Target: DUF4242 domain-containing protein, from Bacillales

Target sequence: LTHGYFIVEANDEAEAKQFLTEADISIQLVKEVRLVGKDLDEVKNGDAHVDYLVTWNIPEGITMDQYLARKKKNSVHYEEVPEVEFKRTDVCEDMSKCICLYNAPDEEAVRRARKAVDTPIDGIEKL

Starting minibinder: MKKKITFFEGEVDPNSPAFKKMIKELIKRIESKEETDAPFPEILLKLKDGKTLSIGPNKVVIIKN

Here is the predicted structure of the unmutated complex.
Amino acid sequence: LTHGYFIVEANDEAEAKQFLTEADISIQLVKEVRLVGKDLDEVKNGDAHVDYLVTWNIPEGITMDQYLARKKKNSVHYEEVPEVEFKRTDVCEDMSKCICLYNAPDEEAVRRARKAVDTPIDGIEKL
Amino acid sequence: MKKKITFFEGEVDPNSPAFKKMIKELIKRIESKEETDAPFPEILLKLKDGKTLSIGPNKVVIIKN
């Protein structure tokens, strides 16, 4: 068996889940998410290549509005680490965590980018 | 109608006939460029040979590590 990540656009979660289970995918985690920082057309027109998946478990008490404001304020600092390409962020609607995708030459570059935008790392995986 | 986005983690045998059928259908949808109401998964799957299968709305890429 191979572990995978699936970001599914569908009419609802049940439809997305059925689509995956009909393909013999054994689901281990399900979270409704919101795409932030980029709109969906921008993501759909981008290259499919992804180097790293990064997670941050969002502390209790941070609201979606606070998260979005913080992300907007800090995102300019990605310019400090030009070798890293920010691909997309999906934040869980329950505010439990966010999932960020990057292209980068190595893990250390991703860590420098996260420091530049002042966003912690709880998980980082090379894809 | 506004669609939802759901994030999943899971496991699959990449050689499963059902999984391969889904992949073939997604490739067909990408090539046809027809809009449909059916779900569209973006997929990031690490393969046993160290490659990564990446599927986005515009293309399928096998990425070497």

All structures and effects described here were computed by prediction, and none was measured.

## Mutant 1

With E9→M, F19→E, M22→L and F40→L in the binder, computed binding fell sharply. In the first strand, M9 kept the backbone pairing but lost the glutamate's salt bridge to target K97 and hydrogen bond to target H3. Helix residue 19 left target A23 and I25, and second-strand residue 40 stopped pairing with target E9, while L22 packed as methionine had. Any of these losses could have contributed.

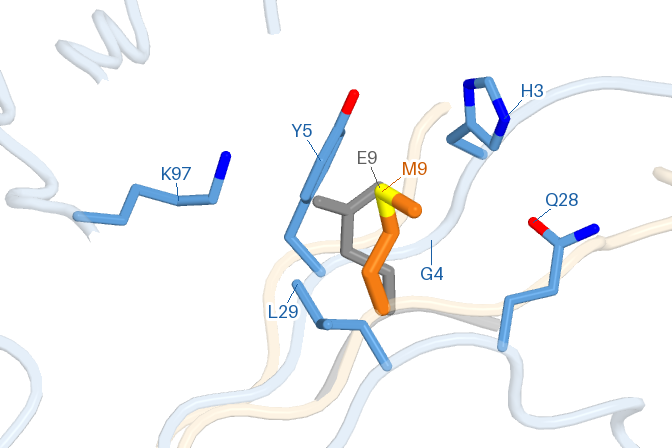
E9→M beside target H3, Y5 and K97, with the old side chain gray, the new one orange and target residues blue. These views use one predicted model apiece and draw its polar contacts as dashes; a bond that most other predictions lack is treated as absent in the text.

## Mutant 2

D37→Y left computed binding about the same, and the starting design remained the current lead. This loop position lost its hydrogen bond to target N11 and found no stable replacement, which suggests the bond mattered little.

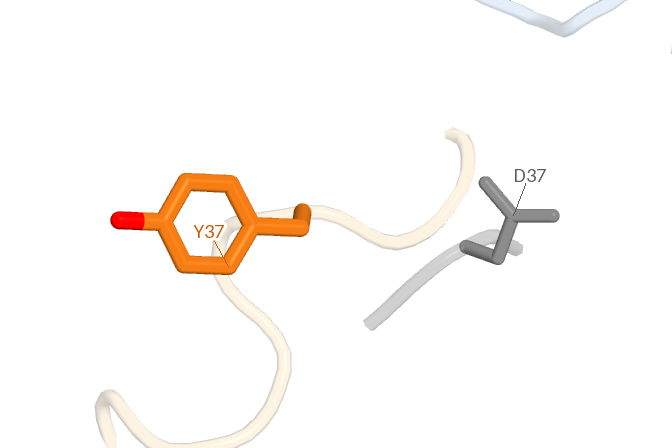
D37→Y, with the old binder laid onto the new pose and no target residue near enough to draw.

## Mutant 3

T6→I with V61→Y was predicted to improve binding, and the mutant became the current lead. I6 kept the first strand's backbone bond to target V8 and added packing against target E13, A16 and E32. In the fourth strand, valine had only grazed target A48, whereas tyrosine lay against both it and D47. Either substitution may have helped by covering more surface.

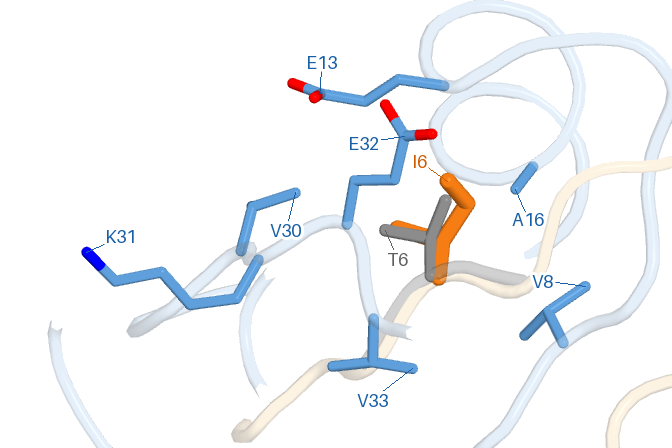
T6→I near target V8, E13, A16 and E32.

## Mutant 4

The modelled interface improved with L26→V, which was carried forward. Leucine and valine at this helix position both just brushed target F19. Small shifts appeared elsewhere, including binder E42 settling against target I7, but the contacts offered no clear explanation.

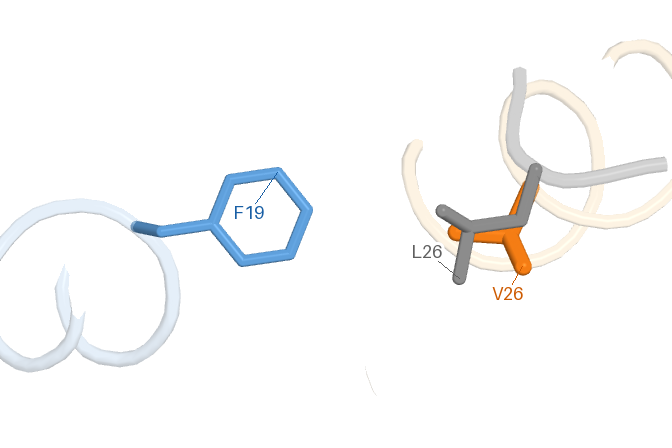
L26→V next to target F19.

## Mutant 5

K3→Y made the binder less likely to bind, by the model. The lysine, just before the first strand, had rested against target E9, A10 and N11. Tyrosine left all of them for target L40, so a flexible, positive side chain may better suit this acidic stretch.

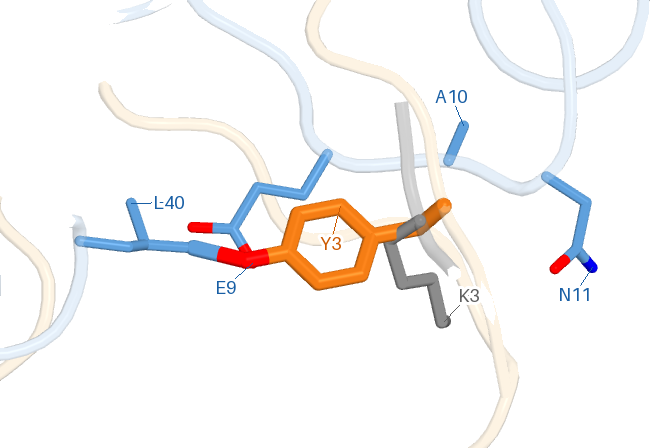
K3→Y with target E9, A10, N11 and L40.

## Mutant 6

Together, F40→H, P41→E, L47→I and K64→R sent computed binding far down. H40 lost the second strand's backbone bond to target E9, and fourth-strand R64 gave up the lysine's contacts with target H49 and V50. E41 still touched target F19, and position 47 stayed marginal. Loosened strand pairing is a plausible cause, though no substitution was isolated.

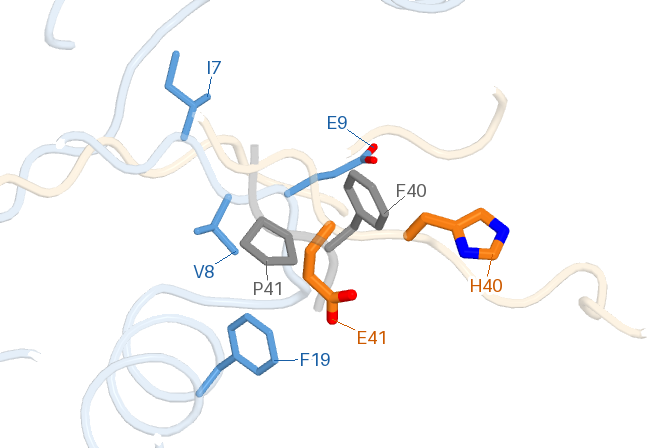
P41→E and F40→H near target V8, E9 and F19.

## Mutant 7

F8→Y with K46→Q was predicted to impair binding. Y8 kept the phenylalanine's largely hydrophobic surroundings, including target F6, L20, I27 and V30, and added hydrogen bonds to the backbone of target E13 and K17. In the second strand, Q46 traded a salt bridge to target E125 for a neutral hydrogen bond. Either the lost charge pair or the cost of burying a hydroxyl could be responsible.

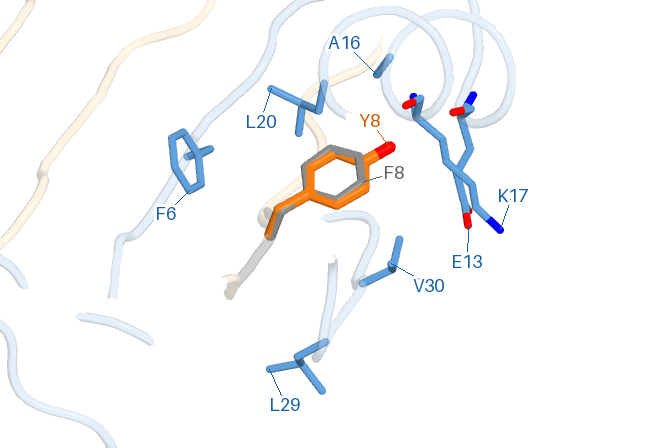
F8→Y among target F6, E13, K17, L20 and V30.

## Mutant 8

F8→V made no real difference to computed binding and was not kept. Valine retained the backbone pairing and the packing on target F6, L20, I27 and V30, while losing target V8, A16 and K17. The ring's extra reach was apparently dispensable.

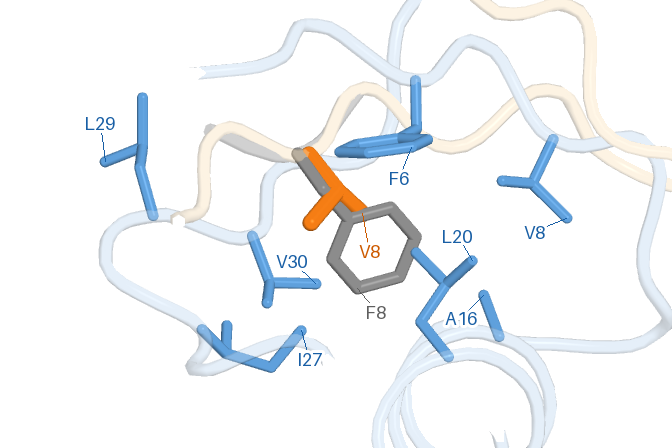
F8→V among target F6, L20, I27 and V30.

## Mutant 9

With K4→S and I43→M, the modelled interface deteriorated. First-strand S4 still paired with target A10, and second-strand M43 still packed on target F6. Binder I6 and F7 lost contact with target E32 and I7, respectively, but the substituted sites themselves revealed no cause.

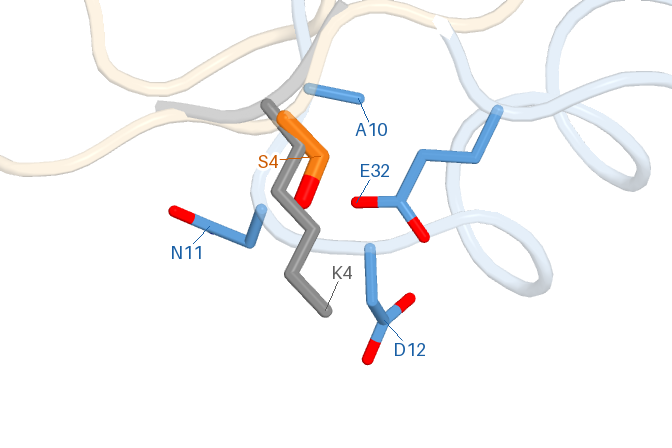
K4→S near target A10, D12 and E32.

## Mutant 10

The combination of I5→V, E9→Y, F19→I and S54→A was predicted to impair binding severely. The model could not place the binder reliably, so the new contacts are unknown. The original residues had engaged target V33, K97, I25 and A48, respectively. As in mutant 1, both E9 and F19 were replaced, leaving their roles unresolved.

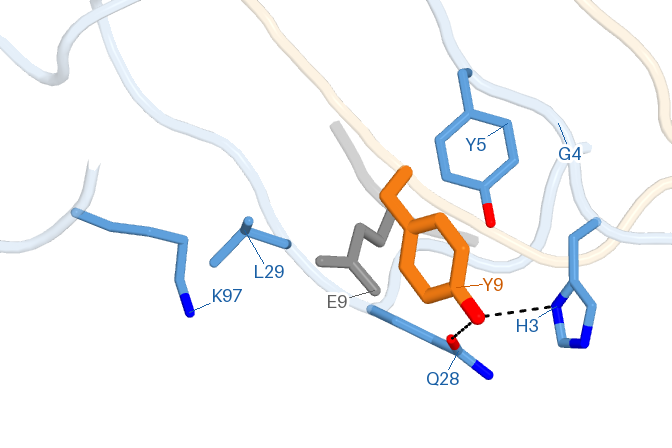
E9→Y with target H3, Y5, L29 and K97.

## Mutant 11

P39→L alone brought computed binding down steeply. Leucine kept the proline's contacts with target A10, E15 and F19 and even reached target V8, so lost packing at this site was not the explanation. Proline's rigid ring may hold the loop in shape as it enters the second strand.

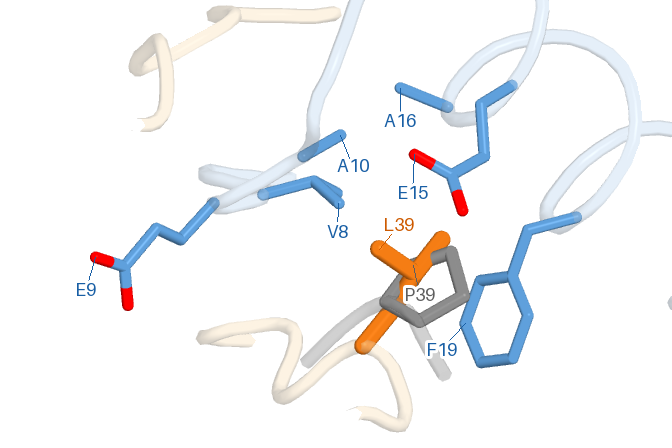
P39→L against target V8, A10, E15 and F19.

## Mutant 12

After L45→F, the binder was less likely to bind, by the model. This second-strand residue still touched target T2 and now also met target G4, while binder E42 lost its packing on target I7. The larger ring may have nudged the strand out of position.

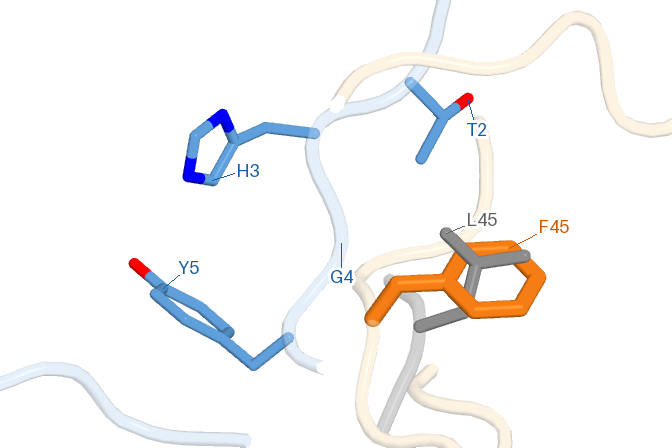
L45→F beside target T2 and G4.

## Mutant 13

E11→D with M22→Y caused a large drop in computed binding. In the first strand, the shorter D11 still hydrogen-bonded to target Q28 and added a bond to target H3, but no longer packed on Q28. Y22 touched target F19 and A23 as methionine had, while its helix neighbour A18 lost target D24. These modest changes did not readily account for so large an effect.

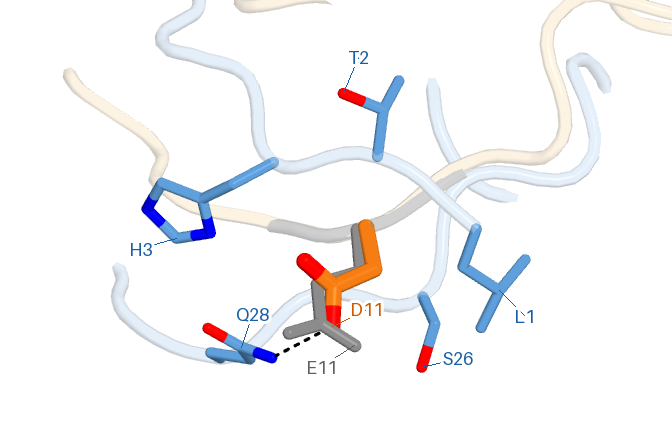
E11→D near target L1, H3, S26 and Q28.

## Mutant 14

The modelled interface deteriorated greatly with M1→Y, E11→I, V12→H and P57→V. Nonpolar I11 could not keep the hydrogen bond to target Q28, and H12 placed a polar ring against target I25, though it gained a bond to target T2. Loop residue V57 lost target V43, and the first residue lost its faint contact with target N11. The first-strand changes are plausible causes, but neither was tested alone.

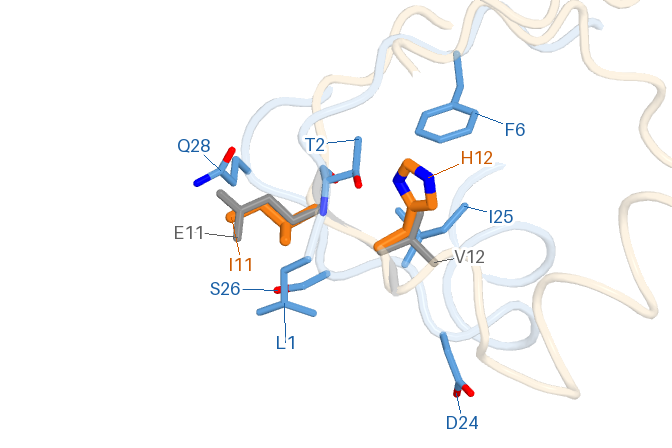
E11→I and V12→H near target T2, I25 and Q28.

## Mutant 15

F7→Y, F8→W, D37→Q and L44→I left the binder much less likely to bind, by the model. Y7 lost target I7, and W8 reached target F19 at the expense of target A16, K17 and I27. Second-strand I44 kept its backbone bond but stopped packing on target Y5, V50 and L101. Q37 lost the apparently minor bond to target N11. Poorer hydrophobic fit along both strands may explain the decline.

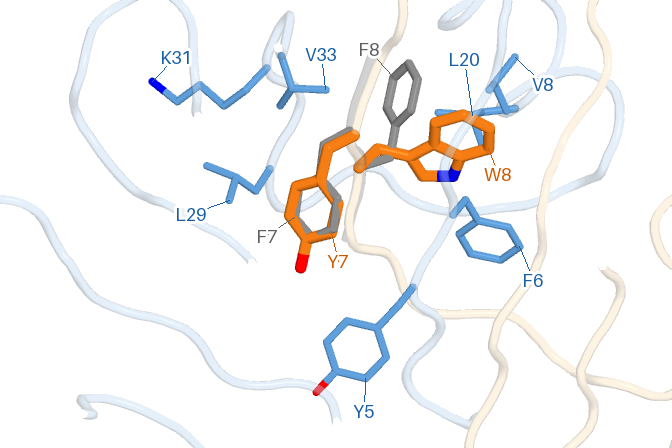
F8→W and F7→Y among target Y5, F6, L20 and V33.

## Mutant 16

Computed binding went up with I5→L and P57→Y, giving a new current lead. L5 kept its backbone bond to target V33, while its side chain moved from that residue to target I7, E9, L35 and L40. Y57 hydrogen-bonded to target E9 and packed on target L40 and K44. Both thus reached the same patch, and either could have contributed.

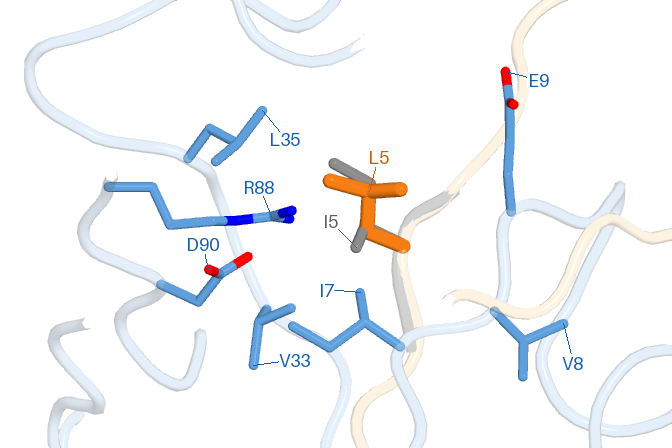
I5→L near target I7, E9, V33 and L35.

## Mutant 17

K4→F was predicted to impair binding drastically, and no reliable pose emerged. The lysine had paired through its backbone with target A10, near the acidic target D12, E13 and E32. A bulky, uncharged ring may suit that setting poorly, consistent with the milder decline in the mutant carrying serine there.

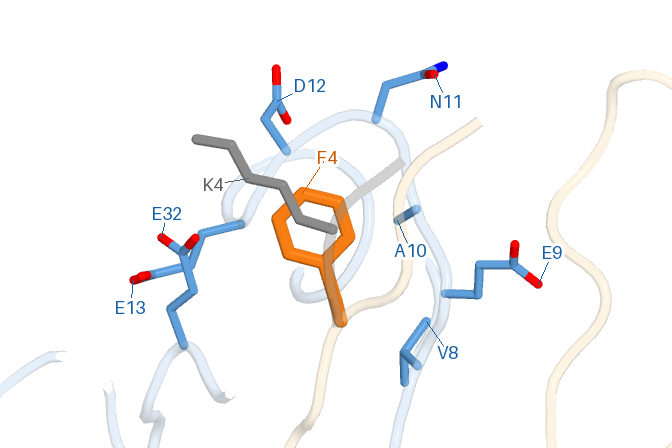
K4→F laid onto the earlier design's pose, near target A10, D12, E13 and E32.

## Mutant 18

G10→A, L44→F, K48→P and S54→Q made the binder more likely to bind, by the model, and all were carried forward. The methyl of first-strand A10 met target F6, and F44 gained target I7 and V50 while leaving L101. Loop residue P48 touched target T2, where lysine had made no lasting contact. In the third strand, Q54 moved a hydrogen bond from the backbone of target A48 to that of V50. The added nonpolar packing probably helped, though the credit cannot be divided.

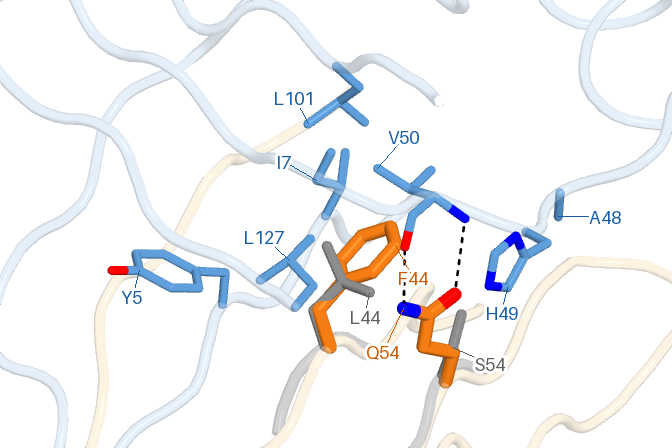
L44→F and S54→Q near target Y5, I7, A48 and V50.

## Mutant 19

Reverting with Y57→P lowered computed binding, so the current lead stood. Proline touched only target K44, losing the hydrogen bond to target E9 and the packing on target E9, L40 and V43. This isolated a benefit from the tyrosine, probably its long ring and polar tip.

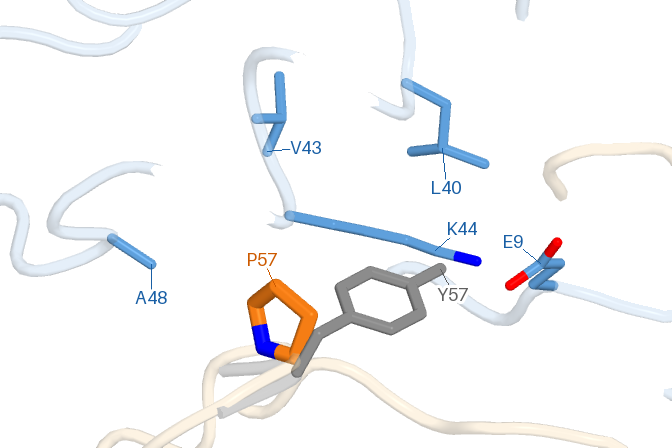
Y57→P with target E9, L40, V43 and K44.

## What the predictions favor

Mutant 18 was the best design overall, with a confidently modelled interface and computed binding far above that of the start.

Final sequence: MKKKLIFFEAEVDPNSPAFKKMIKEVIKRIESKEETDAPFPEIFLKLPDGKTLQIGYNKVYIIKN

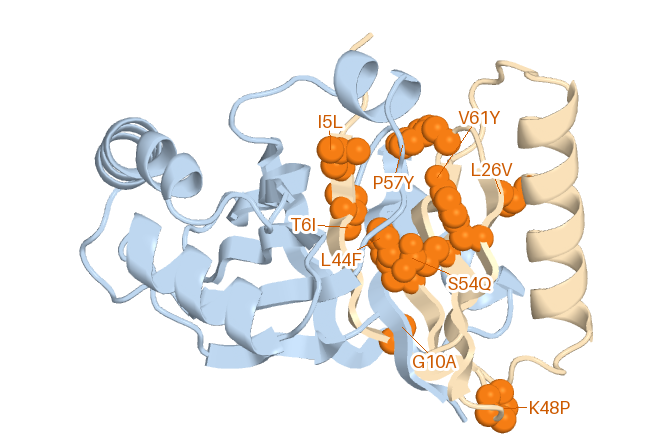
The final complex, with the target pale blue, the binder pale orange and side chains that differ from the start as orange spheres.

The predictions favor a binder whose strands, at positions 4–12 and 40–46, pair with the target's backbone and carry well-fitted hydrophobic side chains. The best design had L5, I6, F7, A10 and F44 there, although their gains or roles were seen only in combinations. At position 8, valine served about as well as phenylalanine. Single substitutions supported K3 and K4 near the target's acidic residues, proline at 39, leucine over phenylalanine at 45, valine at 26, and tyrosine at 57 reaching target E9.

With less certainty, the predictions favor keeping binder E9, E11 and K46 opposite target K97, Q28 and E125, along with F19, F40 and Y61. They argue against aromatic rings at positions 3, 4 and 45, and against trading P39 for extra packing, since new contacts alone did not ensure better computed binding.